User: The target is a Pseudonocardiaceae glucose/arabinose dehydrogenase.

Target sequence: MAYAPPLRWTTAALIVLSLTGLTAVEGASAAPAPPASTSSHKPNLNAAPEVIATDIQMPWGLAILPGGDALITERQTSRILRIRQGHAPEPIRTIPDVYIPGGDGGLLGLDISPRFAQDNLVYVFFTAVGGESRIARFKLDSDEPLEVILAFTRGESHSGGRLKFGPDGMLYATVGDGHLSGSSQDLTNLNGKILRITPDGRPAPGNPFPNSPVWTYGHRNLEGLAWDAQGRMYASEFGEDAVDEINLIRPGRNYGWPMVEGFGDTDNGRLTNPLITFPTADASPAGIAISGNTLYMAALRGERLWTMPLVKGRIGQPTEHFQGVYGRLRTVEIAPDGALWLTTSNHPRQPREGDDRILRFPAR

Starting minibinder: GDSFTIMLIKHTNDKGEKRYFLRQVEDDEDDPEKLFDFDEPNYATAKFKVVKKSDKGSASVYKSPEVQKKIRAAKKKLQ

All structures and binding outcomes here are computed, not measured.

The first mutant has Q to E at position 24 and F to W at position 36. Strand residue Q24 touches target F263 and pairs backbones with L275; loop residue F36 meets target G316 and Q317. A help, a hindrance, or neither?

Advisor: A large predicted hindrance. No reliable pose emerges, so contacts cannot explain it. The start remains the parent sequence.

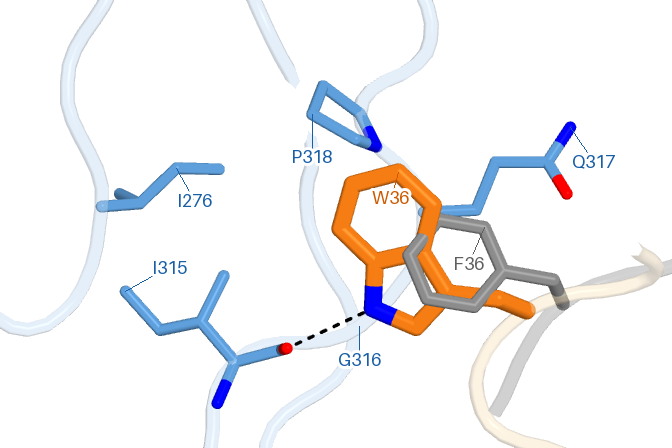
F to W at position 36 near target G316 and Q317, with the old side chain gray, the new orange and target residues blue. Here and below, any dashes link polar atoms that lie close in one sampled model; the text goes by what most predictions agree on, which may be fewer bonds.

User: Does affinity rise or fall with F to M at position 21 and R to I at position 23? On the binder's second strand, F21 contacts target I276, F278, P279, W306 and P318, while R23 hydrogen-bonds to target I315's backbone.

Advisor: Predicted affinity falls sharply, so neither stays. Losing aromatic packing or the hydrogen bond could matter, but the pose is too uncertain to tell.

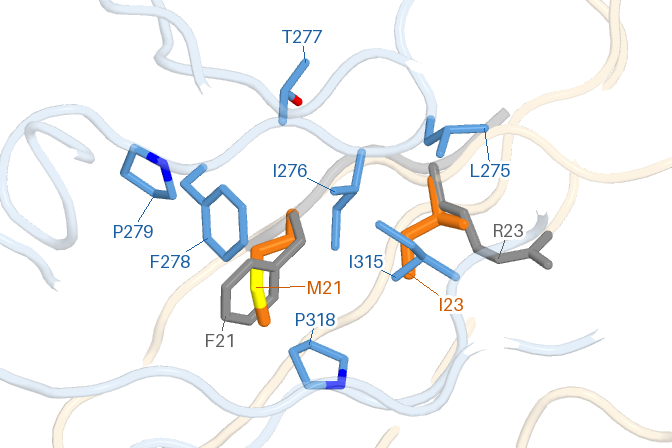
F to M at position 21 and R to I at position 23, near target F278 and I315.

User: Do F to Y at position 4 and D to E at position 30 hurt or help? Strand residue F4 rests against target F263 and G264; loop residue D30 has no stable contact.

Advisor: They help in the prediction, and both join the parent sequence. The binder shifts, and Y4 hydrogen-bonds to target G264's backbone and touches T266. E30 stays unengaged, suggesting the new hydroxyl contributes, though it is not tested alone.

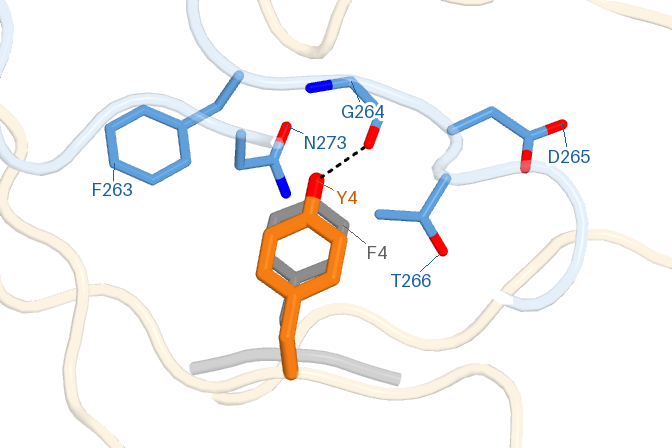
F to Y at position 4, near target F263, G264 and T266.

User: How do F to M at position 21 and K to R at position 52 alter the interaction? F21 now touches target F278, P279 and W306; loop residue K52 grazes target D265 and N268.

Advisor: Predicted binding is essentially unaltered, and the parent sequence stands. M21 meets target T277, F278 and P318, while R52 forms salt bridges with target D265 and D267. Methionine seems tolerable, casting suspicion on the earlier isoleucine at 23, unless R52 is compensating.

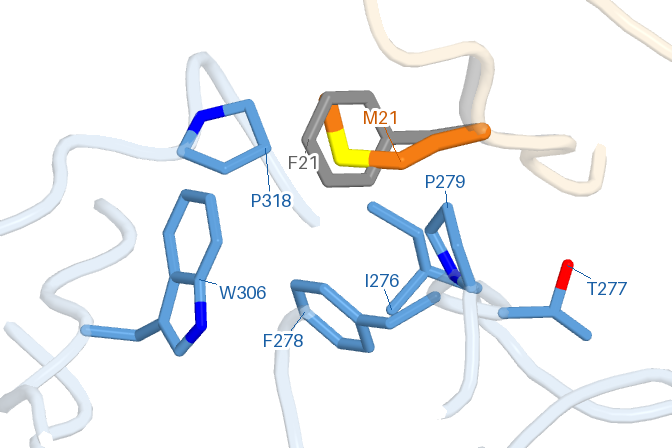
F to M at position 21, near target F278, W306 and P318.

User: So if I introduce D to L at position 55 and A to K at position 59, does binding go down? Both sit in a loop, D55 without a steady partner and A59 pairing backbones with target D265.

Advisor: No, it is predicted to go up, and both are kept. L55 lies against target D265; K59 keeps the backbone bond, adds a salt bridge to D265 and touches target M259. Removing an acid and adding a base probably suits this acidic patch.

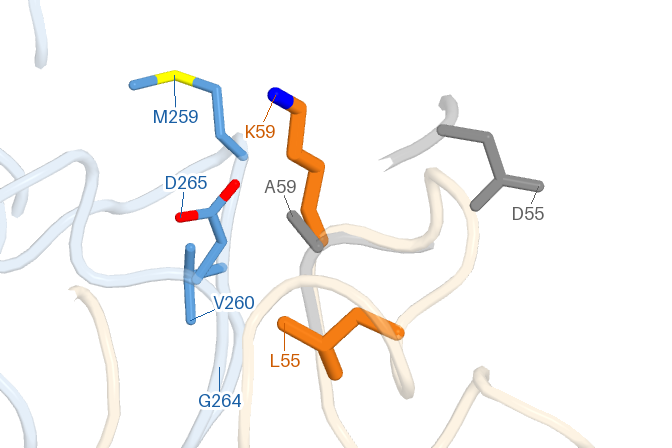
D to L at position 55 and A to K at position 59, near target M259 and D265.

User: Are H to N at position 11 and E to R at position 29 favourable or unfavourable? Strand residue H11 touches target E320, and loop residue E29 touches target R314.

Advisor: Strongly unfavourable as modelled, so both are dropped. Arginine might repel target R314, but without a trustworthy pose that is conjecture.

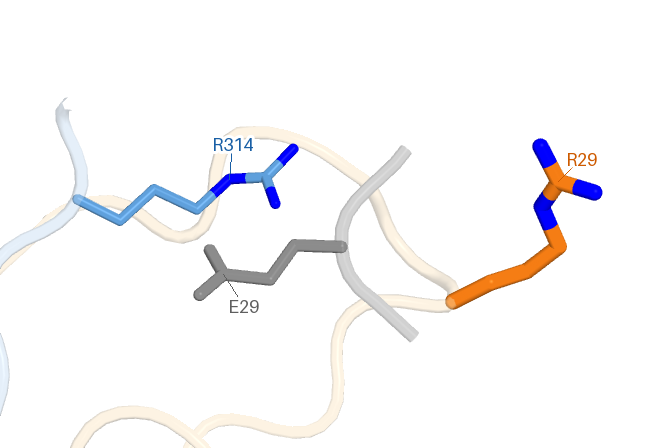
E to R at position 29, overlaid on the parent's pose beside target R314.

User: What is your verdict on Y to M at position 4 with F to E at position 38? Y4 hydrogen-bonds to target G264 and touches T266 and N273; loop residue F38 has no lasting contact.

Advisor: A major predicted hindrance, and neither is kept. M4 only brushes target G264 and N273, and binder I6 loses target F263. The missing hydrogen bond may contribute; E38 has no steady contact to reveal its share.

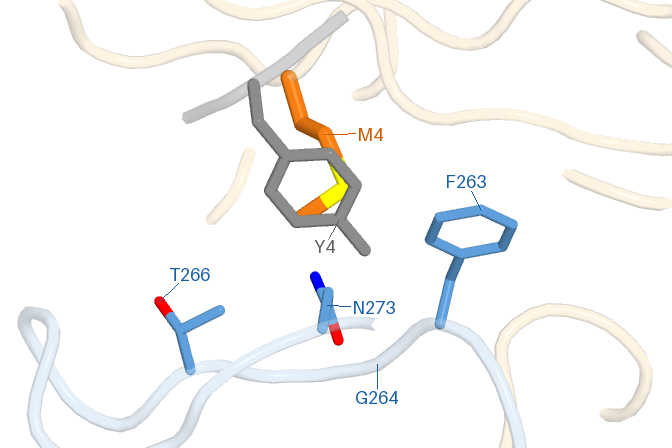
Y to M at position 4, near target G264 and N273.

User: Does a mutant with I to W at position 6 and E to S at position 26 gain or lose affinity? Strand residue I6 meets target F263; loop residue E26 meets target R314.

Advisor: It loses much of its predicted affinity and is set aside. W6 still touches target F263, S26 scarcely reaches target R314, and Y4's hydrogen bonding moves from target G264 to T266. Tryptophan's bulk may displace Y4, and losing an acid near R314 may also cost.

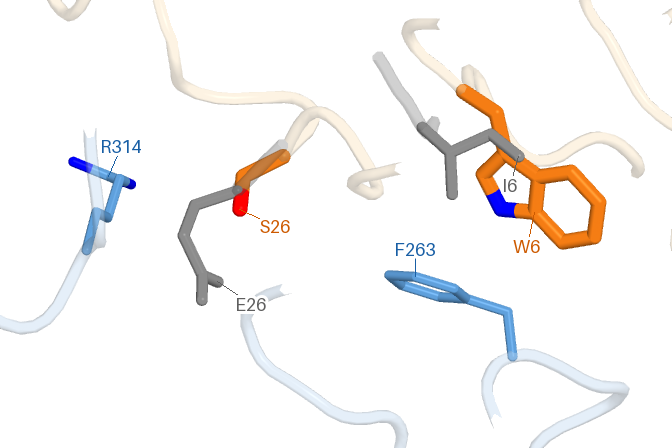
I to W at position 6 and E to S at position 26, with target F263 and R314.

User: Say whether R to K at position 19 with Y to A at position 20 hurts or helps. Strand residue R19 forms salt bridges with target D282 and E320, close to R304; Y20 skims target P279.

Advisor: It hurts predicted binding badly, so the parent sequence stays. K19 bridges only to target D282, and A20 still skims target P279. Lysine may be too short for E320, and alanine may weaken the strand.

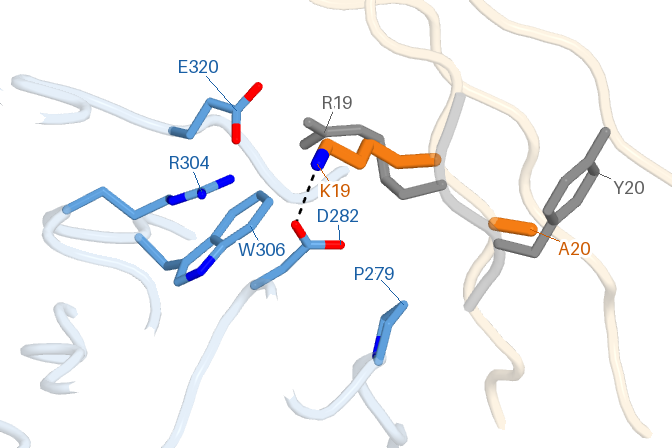
R to K at position 19 and Y to A at position 20, near target P279, D282 and E320.

User: How does the interaction change with Y to Q at position 4 and L to H at position 55? Y4 engages target G264, T266 and N273; L55 touches target D265.

Advisor: Its computed strength is about the same, and neither is adopted. The pose shifts, Q4 hydrogen-bonds to target N273, and H55 grazes target D267. Position 4 may need hydrogen bonding more than a ring, and leucine at 55 looks dispensable.

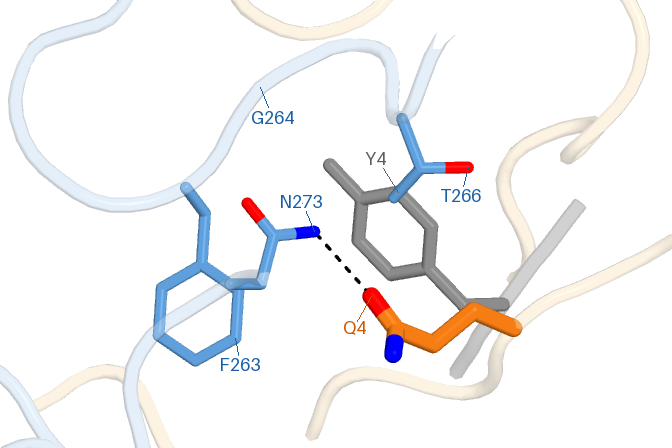
Y to Q at position 4, near target G264 and N273.

User: If I introduce D to E at position 28 and L to T at position 35, does binding drop? Both are loop residues: D28 forms a salt bridge with target R314, while L35 touches target V311 and G316 and pairs backbones with Q317.

Advisor: No, predicted binding rises, and both substitutions carry forward. E28 hardly reaches target R314 and T35 retains only target V311, so local contacts do not explain it. Gains elsewhere might: binder N13 hydrogen-bonds to target E320 and Q323, and binder F36 reaches target P309.

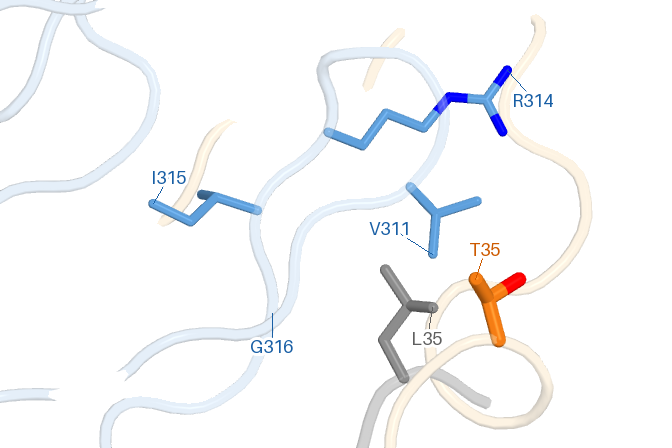
L to T at position 35, near target V311 and G316.

User: Is R to V at position 23 with F to Y at position 38 favourable or unfavourable? R23 bonds to target I315's backbone; F38 now lies against target G316 and Q317.

Advisor: Very unfavourable in the prediction, so neither is retained. V23 touches target I276 but lacks the hydrogen bond, and Y38 keeps only target Q317. Both mutants replacing R23 fare poorly, suggesting its bond matters, though neither isolates it.

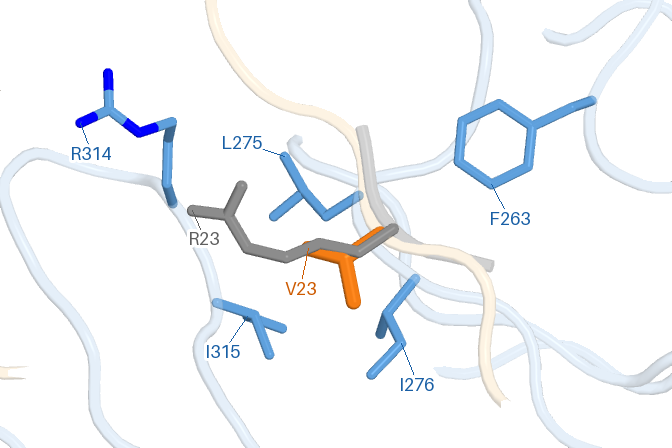
R to V at position 23, near target I276 and I315.

User: Your verdict on L to W at position 22 with E to S at position 28? Strand residue L22 touches target F263 and pairs backbones with T277; E28 brushes target R314.

Advisor: A predicted hindrance, leaving the parent sequence unchanged. Both new residues keep those contacts, so the cause is unclear, although binder K59 loses target M259.

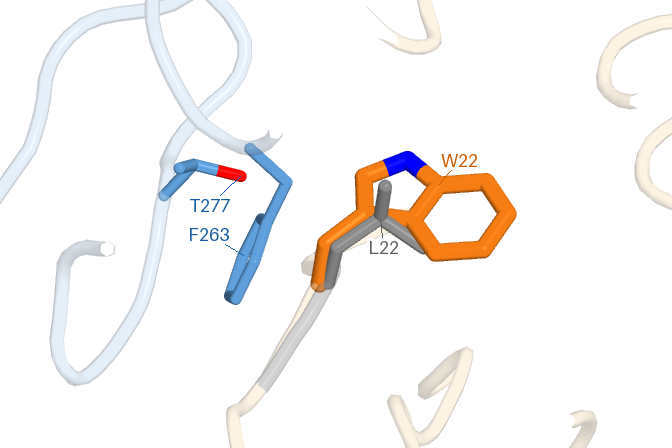
L to W at position 22, near target F263 and T277.

User: Which design ranks best, and what does this target want?

Advisor: The best is: GDSYTIMLIKHTNDKGEKRYFLRQVEDEEEDPEKTFDFDEPNYATAKFKVVKKSLKGSKSVYKSPEVQKKIRAAKKKLQ

It carries Y4, E28, E30, T35, L55 and K59, and is predicted to bind far better than the start.

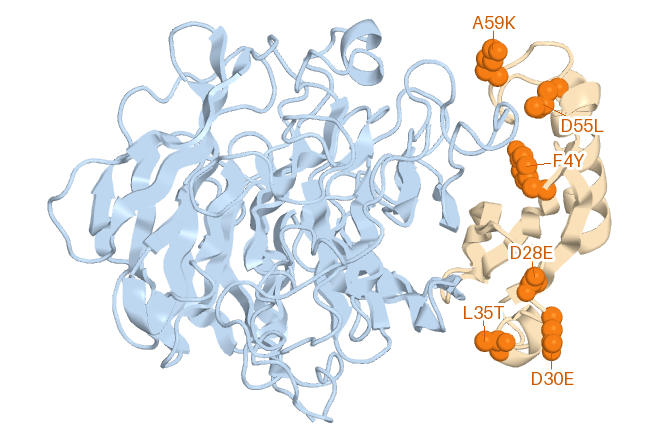
The final complex, target pale blue and binder pale orange, with side chains differing from the start as orange spheres.

The predictions favour a binder strand pairing with target L275 and T277, a hydrophobic side chain at 21 against target F278, and aliphatic residues at 6, 22 and 61 around target F263. They also favour a hydrogen-bonding side chain at 4, lysine at 59 and no acid at 55 near target D265, arginines at 19 and 23 reaching target E320 and I315, and phenylalanines at 36 and 38 over target G316.

They disfavour tryptophan at 6, 22 or 36, branched hydrophobic residues at 23, acids at 24 or 38, and charge reversal at 29. Because substitutions come in pairs, each single-position preference remains an inference.